# Fitting a nanobody to a charged, helical surface

How does a binder hold on to a surface where charged side chains lie next to small, nonpolar ones? Every charge it covers gives up some water and needs a partner in return, while the nonpolar patches call for a close fit. That was the problem posed by our target, a stress responsive A/B barrel domain-containing protein from Verticillium.

The target sequence, possibly one domain of the protein: MTINRITLFKIAKDEDRATLLGFYKTMQQTALKDGKPYILGVKAGVAAPNPRDQGYTVAVQSTFASTEDMAFYDNECAGHAKLKAFVKTVHEGAMMVYFENALE

The starting nanobody: QVQLQESGGGLVQAGGSLRLSCAVSGSNFRILALGWYRQAPGKQREFVASIYADGSTRYRDSVKGRFTISRDNAKNTVYLQMNSLKPEDTAVYYCNADTYDRGSEPLIGDYWGQGTQVTVSS

In silico complex, binder last:
Amino acid sequence: MTINRITLFKIAKDEDRATLLGFYKTMQQTALKDGKPYILGVKAGVAAPNPRDQGYTVAVQSTFASTEDMAFYDNECAGHAKLKAFVKTVHEGAMMVYFENALE
Amino acid sequence: QVQLQESGGGLVQAGGSLRLSCAVSGSNFRILALGWYRQAPGKQREFVASIYADGSTRYRDSVKGRFTISRDNAKNTVYLQMNSLKPEDTAVYYCNADTYDRGSEPLIGDYWGQGTQVTVSS
């Protein structure tokens, strides 16, 4: 079963949100595990403002084949390491949850 | 493991200057970024400045033009030169390192120092 991951960021400036989206735009193609792409999907965008958004301004959906691949993403992936080094300079809060699809 | 030790904090009058230092020690790590963060009482820790492996820098808008981050690779030390200090710059300042090294455990590291107090009186 695939692992679905949701990540939300509180990022105030338009230019910083665009830079973060730039990292995600190429992540699926350029993030390699043993020389091969391993991330099954990446979707990201600027959150549409609404009363329930709690200040989050960027949303990311990513999918992995296993928790082992997601652990690689968090602990070993060079591309994700660069993204993390940038995003921590611009966000005022972040959250992450992951799950297997319970509906299939 | 990377270890970070800040120094150079203290009490200074508004308009004054301080230079913070952060000694970086450890083995077999590739540094992606070195940075400074600060936290005032009752507030969240906030970004101040970063210097990346390619030499590029980023600054919080409120310190741009007043603070300069620099790195001395021979001494494994990162500096924050703080000029034109204001009372709102009062905080504990933390050094941070983002690391990546395929030959190490952990491969992706996020290391923090103990902090150094900066107090700017009016």
């Amino acid at each position: 079963m695939t692992i679905n991951r949701i990540t939300l960021f509180k990022i105030a400036k338009d230019e910083d949100r665009a830079t973060l989206l730039g990292f995600y735009k190429t992540m699926q193609q350029t993030a390699l595990k043993d020389g091969k792409p391993y991330i099954l999907g990446v979707k990201a965008g600027v959150a549409a403002p609404n009363p329930r958004d709690q200040g989050y301004t960027v949303a990311v959906q990513s999918t992995f084949a296993s928790t082992e691949d997601m652990a690689f993403y968090d602990n070993e992936c060079a591309g994700h390491a660069k993204l993390k080094a940038f995003v921590k300079t611009v966000h005022e809060g972040a959250m992450m949850v992951y799950f297997e699809n319970a509906l299939e | 493991q990377v270890q970070l030790q800040e120094s150079g904090g203290g009490l200074v009058q508004a308009g004054g200057s301080l230079r913070l230092s952060c000694a970086v020690s450890g083995s077999n790590f590739r540094i992606l970024a070195l940075g400074w963060y600060r936290q005032a009482p009752g507030k969240q820790r906030e970004f101040v400045a970063s210097i990346y492996a390619d030499g590029s820098t980023r600054y919080r808008d409120s310190v741009k033009g007043r603070f300069t981050i620099s790195r001395d690779n021979a001494k494994n030390t990162v500096y924050l030169q703080m000029n034109s200090l204001k009372p709102e710059d009062t905080a504990v300042y933390y050094c941070n390192a983002d690391t990546y090294d395929r030959g190490s455990e952990p491969l992706i590291g996020d290391y923090w120092g103990q902090g150094t107090q900066v107090t700017v009186s009016s």

Numbering runs sequentially along each chain, not by an antibody scheme. The structures and binding effects that follow may be plausible, but all are predictions, not measurements.

The site was mostly helical. At the start, the binder's CDR3 lay along target residues N75 to A81, and its N96, D98 and D110 converged on the target's K88. From CDR2, Y52 met the target's A85, and R58 reached D16, F86 and T89. The binder's L32 touched A81, while its framework residues Y37, F47 and D61 met the target's K88, T89 and K13, respectively.

In each round, a script mutated the best design so far, which we will call the current lead.

## Round 1: R58→D + T99→L

R58→D + T99→L versus the current lead: weaker predicted binding. In CDR2, R58 had formed a salt bridge with the target's D16, rested against F86 and hydrogen-bonded to T89, whereas T99 in CDR3 had no lasting contact. The variant could not be placed reliably. Aspartate would set one acid opposite another, a likely cost, although the two mutations were not separated.

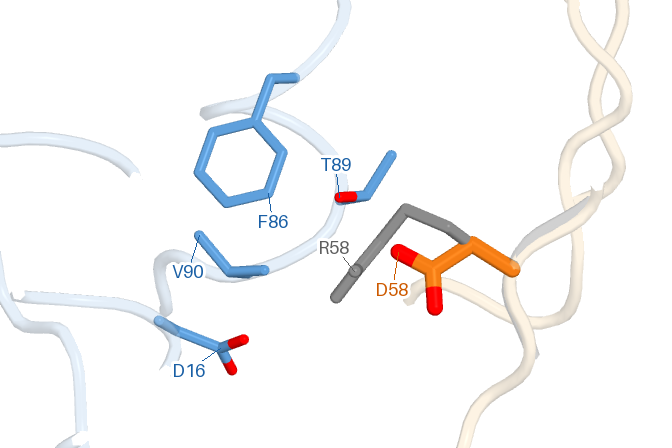
R58→D overlaid on the earlier pose near target D16, F86, T89 and V90, with the old side chain gray, the new one orange and target residues blue. Throughout, dashed lines are the polar contacts of just the one model drawn; some don't hold up in repeat predictions, and the text doesn't count them.

## Round 2: R58→K

Computationally, the binder carrying R58→K bound less well than the current lead, and its position was uncertain. Lysine kept the positive charge, so charge alone seemed insufficient. Arginine's broad guanidinium group can donate hydrogen bonds in several directions, which probably let it serve the target's D16 and T89 together.

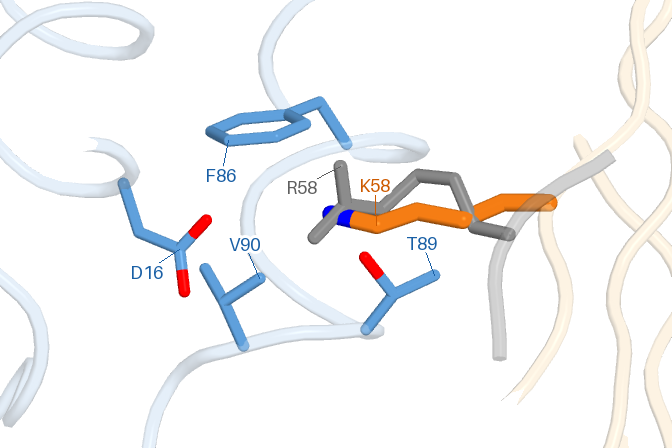
R58→K beside target D16, F86, T89 and V90.

## Round 3: D98→W

In predicted binding, D98→W was a step backward from the current lead. This CDR3 aspartate had lain against the target's A85 and K88 and formed a salt bridge with the lysine. With tryptophan, no dependable arrangement emerged, plausibly because a large, neutral ring could not replace that charge pairing.

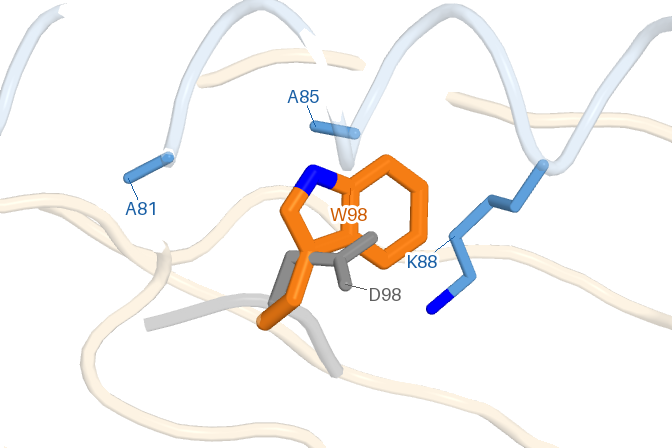
D98→W overlaid on the earlier pose near target A81, A85 and K88.

## Round 4: E105→P

E105→P versus the current lead: stronger predicted binding. The CDR3 glutamate had made no consistent contact, while proline settled against the target's E76. The mutation may have helped by removing a negative charge near an acidic stretch, by stiffening the loop, or both. It was carried forward.

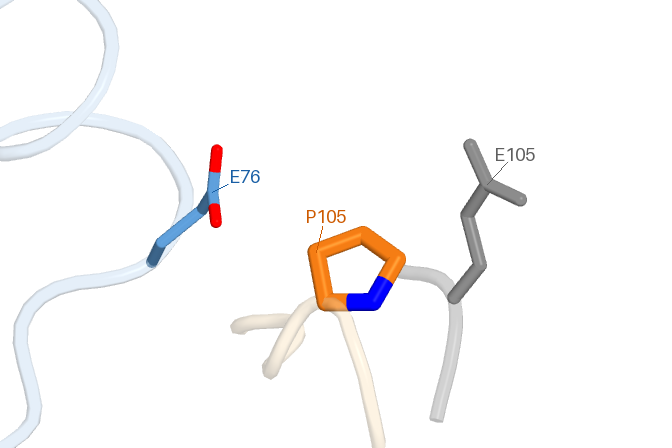
E105→P beside target E76, with the old binder overlaid on the new pose.

## Round 5: Y52→W + N96→F

The binder carrying Y52→W + N96→F was computed to bind far less well than the current lead. Y52 had touched the target's A85 and hydrogen-bonded to its backbone, and N96 had hydrogen-bonded to K88. The new complex was poorly defined. Extra bulk at 52 or the loss of a polar partner for K88 could each have been responsible.

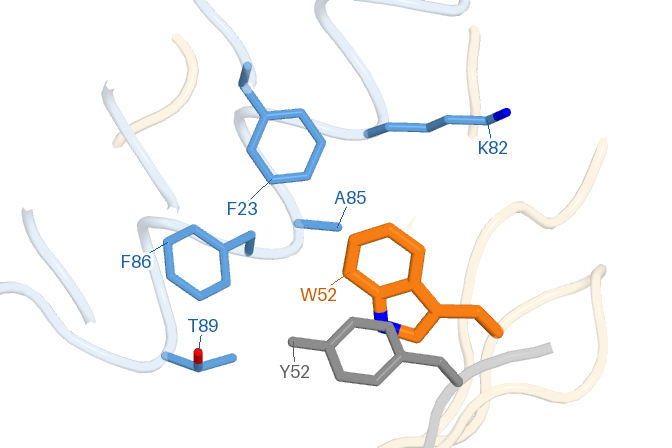
Y52→W among target F23, K82, A85, F86 and T89.

## Round 6: N96→Q + D98→S

For predicted binding, N96→Q + D98→S was a long step back from the current lead. Both original residues had engaged the target's K88, and the variant had no trustworthy pose. Glutamine lengthened one partner and serine removed the other's charge, suggesting that general polarity was not enough around this lysine.

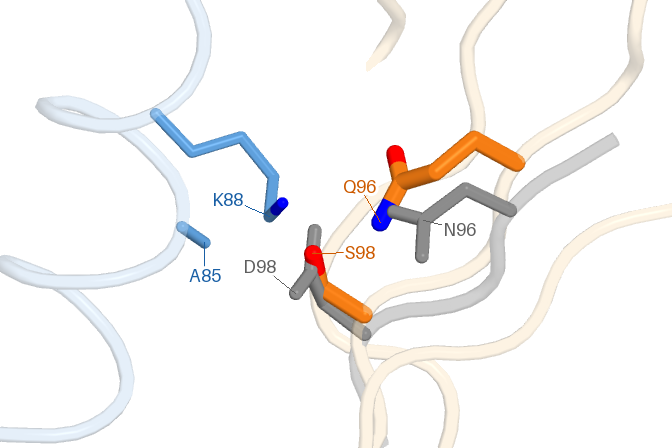
N96→Q and D98→S near target A85 and K88.

## Round 7: Y100→L

Y100→L versus the current lead: weaker binding in the model. This CDR3 tyrosine had hydrogen-bonded to the backbone of the target's E76 and leaned on A78. Leucine offers neither a hydroxyl nor a flat ring, and either loss might explain the result, but its own contacts could not be established.

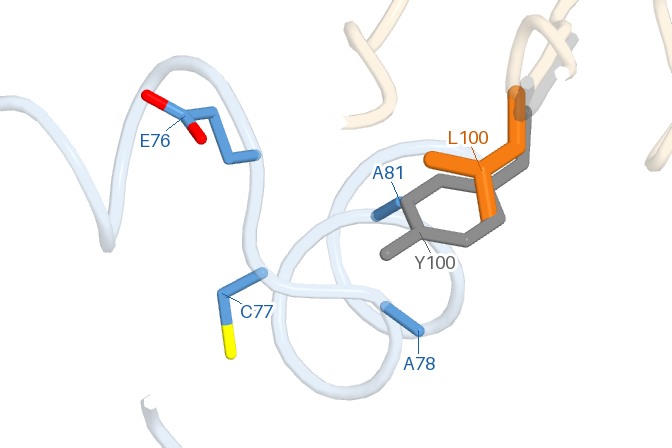
Y100→L beside target E76, C77, A78 and A81.

## Round 8: P106→N + L107→R

Computationally, the binder carrying P106→N + L107→R bound far better than the current lead. P106 had only grazed the target's N75 and E76. N106 lay against E76 and formed hydrogen bonds involving both its own backbone and the glutamate's, while the binder's Y100 picked up contact with target C77. R107, like the leucine, merely brushed N75.

Replacing proline frees a backbone NH, and arginine brings positive charge to an acidic neighborhood. Either could have helped, and both mutations were kept.

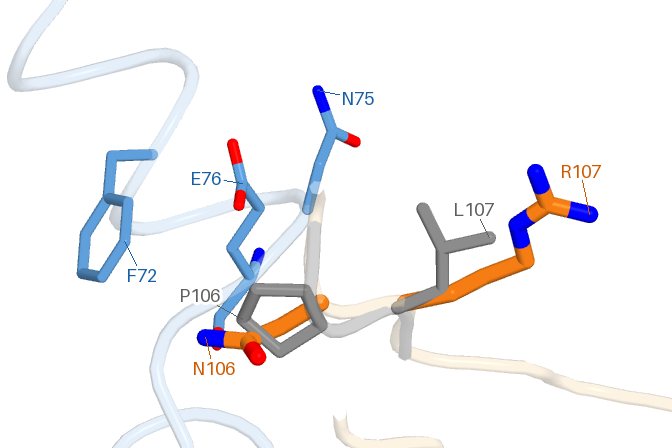
P106→N and L107→R near target F72, N75 and E76.

## Round 9: D110→W

In predicted binding, D110→W was a major setback relative to the current lead. D110, late in CDR3, had also formed a salt bridge with the target's K88, and the variant found no convincing placement. The remaining D98 apparently could not compensate, though tryptophan's bulk may have mattered as well as the missing charge.

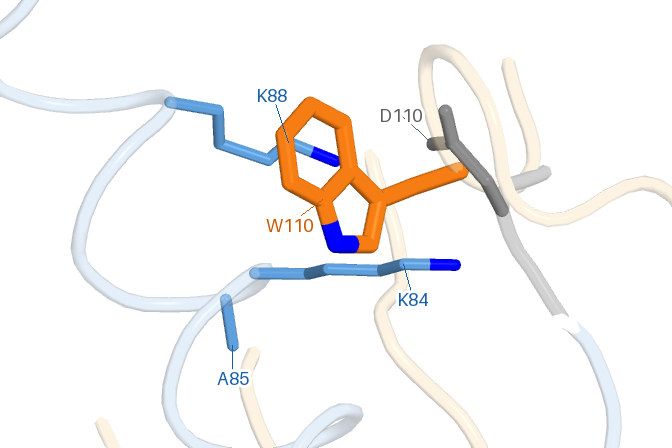
D110→W overlaid on the earlier pose near target K84, A85 and K88.

## Round 10: L32→M

L32→M versus the current lead: much weaker predicted binding. The CDR1 leucine had rested on the target's A81, and with methionine the binding geometry was unresolved. So modest a contact hardly explained so large an effect. Perhaps leucine's compact, branched shape fitted here in a way that a longer side chain could not.

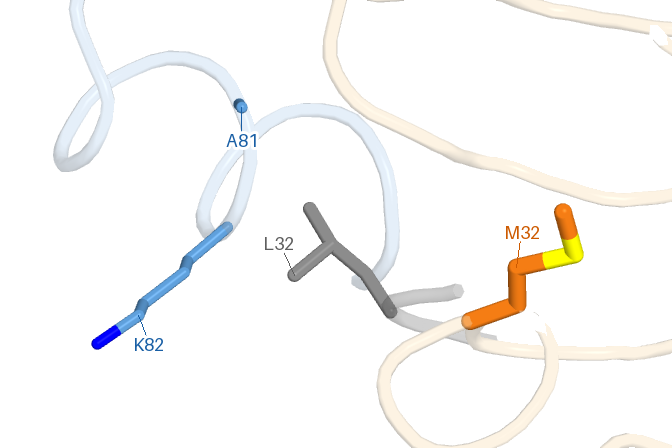
L32→M overlaid on the earlier pose near target A81 and K82.

## Round 11: D98→I

The binder carrying D98→I was predicted to bind much less well than the current lead, with no clear orientation on the target. Isoleucine might have covered the target's A85, as aspartate had, but could not form the salt bridge to K88. Since it is much smaller than tryptophan, lost charge looked like the common explanation.

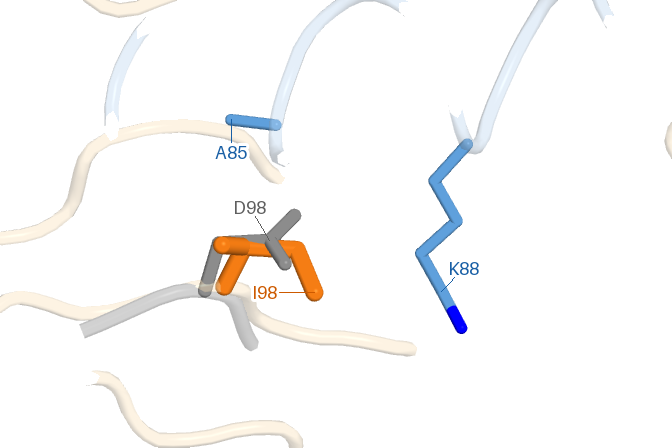
D98→I beside target A85 and K88.

## Round 12: N106→E

In computed binding, N106→E fell far behind the current lead. Asparagine's hydrogen bonds and close contact with the target's E76 gave way to a glancing touch. The binder's Y100 also lost target C77, and its Y52 lost a contact it had by then made with F86. Repulsion between the glutamates may have displaced the loop.

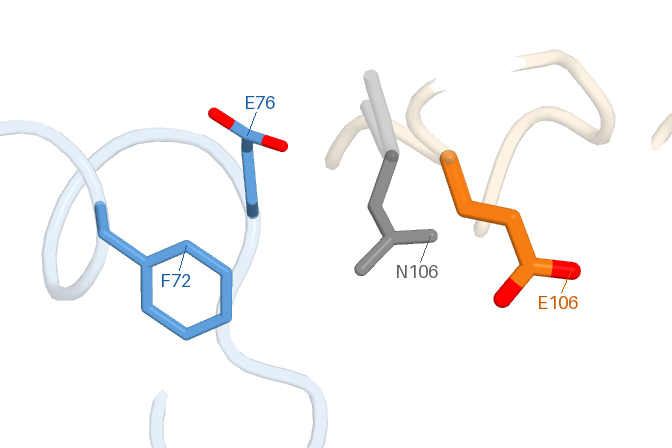
N106→E near target F72 and E76.

## Round 13: Y52→F

Y52→F versus the current lead: stronger predicted binding, and the mutation was kept. Tyrosine had touched the target's A85 and F86 and hydrogen-bonded to the A85 backbone, while phenylalanine retained only F86. Elsewhere, the binder's Y100 lost target C77, and N106 lost its hydrogen bonds to E76.

These losses did not account for the gain. Possibly the hydroxyl had cost more to strip of water than its bond repaid. The hydrogen bonds of N106 also appeared to be dispensable.

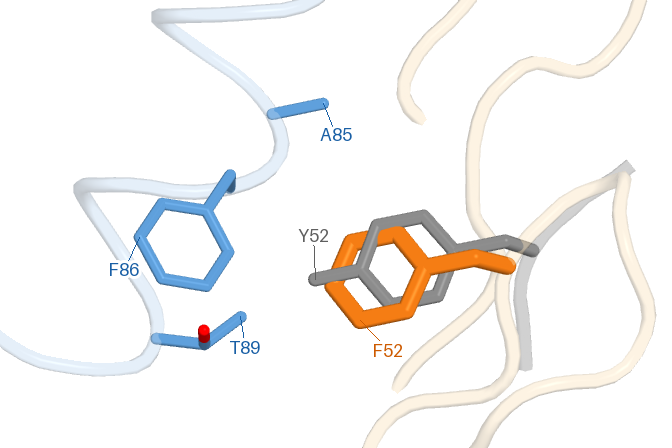
Y52→F beside target A85, F86 and T89.

## Round 14: N106→Y + I108→P

Computationally, the binder carrying N106→Y + I108→P compared very poorly with the current lead. N106 now only skimmed the target, but I108 had lain against N75, E76 and A81, with a main-chain hydrogen bond to N75. The variant's pose was indeterminate. Proline lacks a backbone NH and could have disrupted that pairing, though the bulky tyrosine may have contributed.

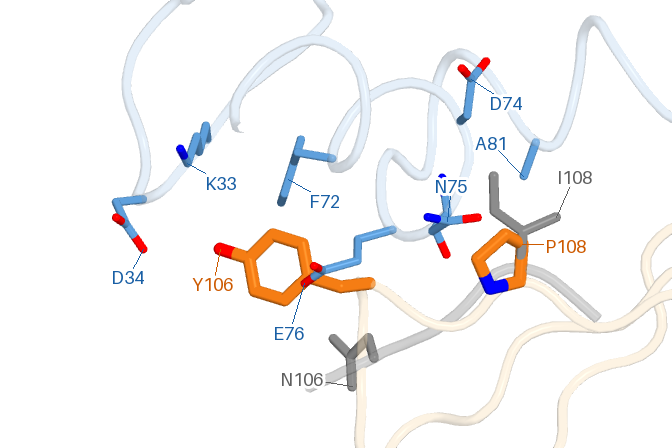
N106→Y and I108→P overlaid on the earlier pose near target K33, D34, F72, D74, N75, E76 and A81.

## Round 15: R58→Y

In predicted binding, R58→Y was a large step backward from the current lead. By now R58 bridged to the target's D16, hydrogen-bonded to both the side chain and backbone of T89, and touched T89 and V90. Tyrosine gave no reliable complex, presumably because it supplied neither the charge nor arginine's spread of donors.

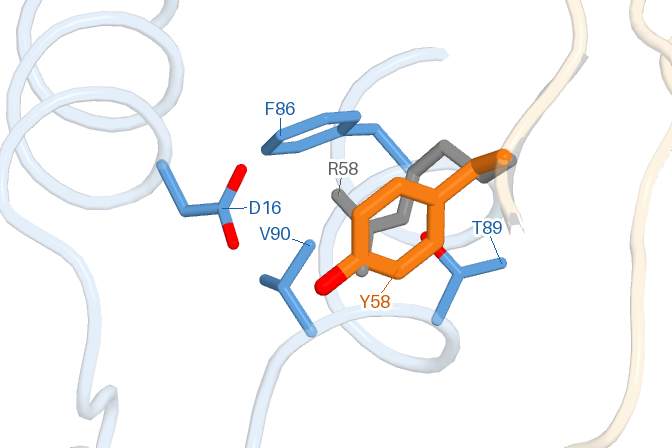
R58→Y overlaid on the earlier pose near target D16, F86, T89 and V90.

## Round 16: D98→Y + N106→L

D98→Y + N106→L versus the current lead: far weaker predicted binding. D98 had touched the target's A85 and paired with K88, whereas N106 had been marginal to the interface. The variant's contacts remained uncertain. Losing the salt bridge fitted the earlier results at 98, but the leucine's share could not be isolated.

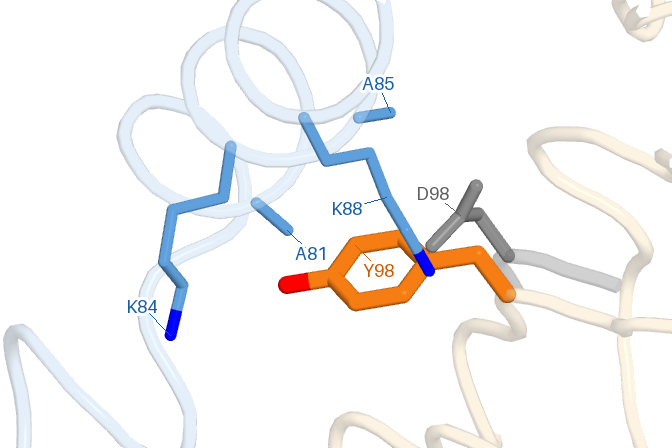
D98→Y near target A81, K84, A85 and K88.

## Round 17: S50→P

The binder carrying S50→P was modelled as binding far less well than the current lead. Serine, at the start of CDR2, had scarcely reached the target's T89, and proline made fuller contact, so the contacts did not explain the result. This position normally lies in a β-strand, where proline may have disturbed the nanobody's own backbone hydrogen bonding.

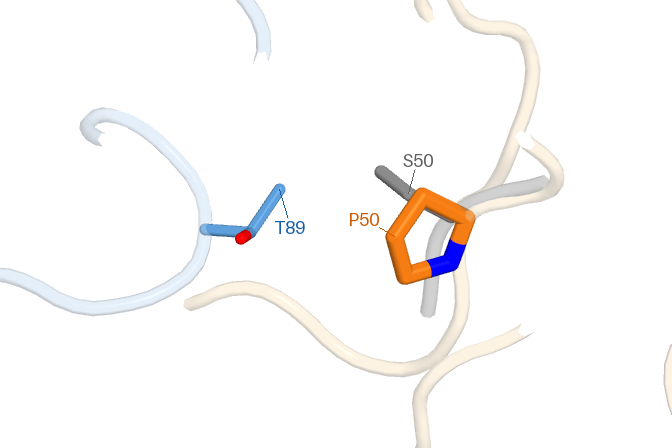
S50→P beside target T89.

## Round 18: R107→S

In predicted binding, R107→S lost ground to the current lead. Arginine had only brushed the target's N75 and E76, while serine touched E76 and made a main-chain hydrogen bond with N75. The binder's Y100 gained target A81, but P105 lost E76. That lost contact, or arginine's longer-range attraction to the acidic stretch, may have outweighed the additions.

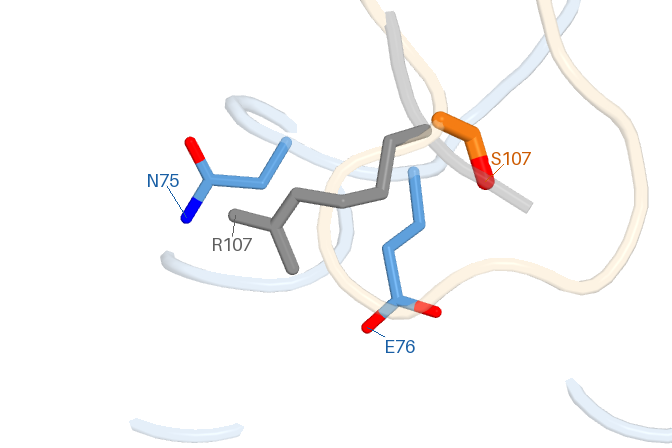
R107→S beside target N75 and E76.

## Round 19: L32→W + R58→Y

L32→W + R58→Y versus the current lead: much weaker computed binding. Leucine had met the target's A81, and arginine had engaged D16, T89 and V90. The variant could not be positioned with any certainty. R58→Y alone had already caused a large drop, so little could be inferred about the tryptophan.

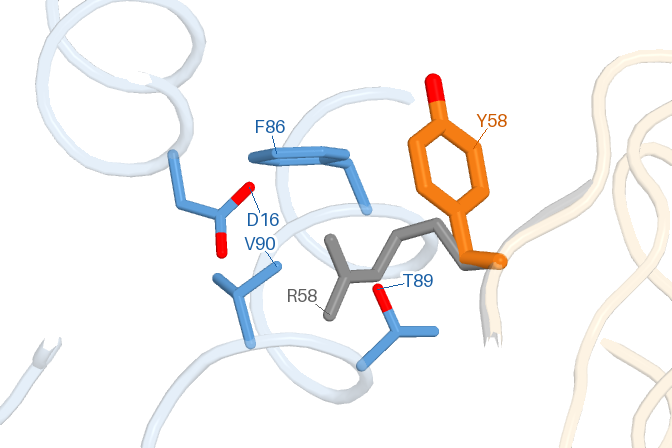
R58→Y overlaid on the earlier pose, with target D16, F86, T89 and V90.

## The resulting nanobody

The best design came from round 13 and carried Y52→F + E105→P + P106→N + L107→R. It was predicted to bind far better than the starting nanobody, with a confidently modelled interface.

Its sequence: QVQLQESGGGLVQAGGSLRLSCAVSGSNFRILALGWYRQAPGKQREFVASIFADGSTRYRDSVKGRFTISRDNAKNTVYLQMNSLKPEDTAVYYCNADTYDRGSPNRIGDYWGQGTQVTVSS

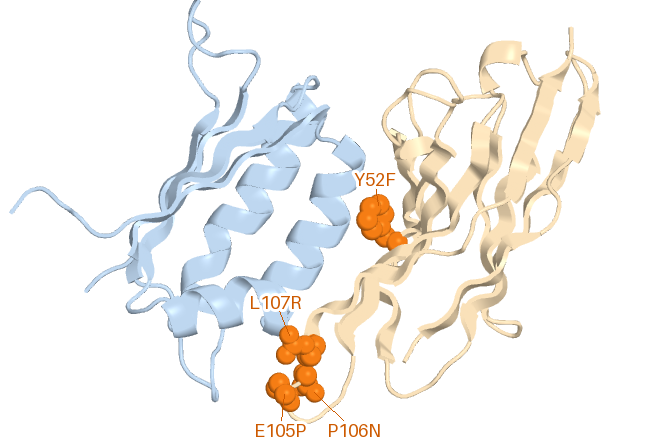
The whole final complex, with the target pale blue, the binder pale orange and side chains that differ from the start as orange spheres.

## What this target wants from a binder

The predictions favored precise partners for the target's charges. Its K88 was best served by the binder's acidic D98 and D110, alongside the short amide of N96, while D16 and T89 called for arginine at binder position 58. In the framework, Y37 met target K88, F47 met T89 and D61 paired with K13. None of these was varied, nor was the binder's K64, whose like charge lay near K13.

On the nonpolar patches, the predictions favored leucine at binder position 32 against target A81, and phenylalanine at 52 against F86. Along the target's N75 to A78, the preferred CDR3 had tyrosine at 100, I108 with its main-chain hydrogen bond, and proline, asparagine and arginine at 105 to 107.

They argued against acids at 105 or 106 near the target's E76, neutral replacements for the aspartates around K88, and proline at 50. They also cautioned against judging a mutation by added contacts, since a variant could gain them and still be predicted to bind less well.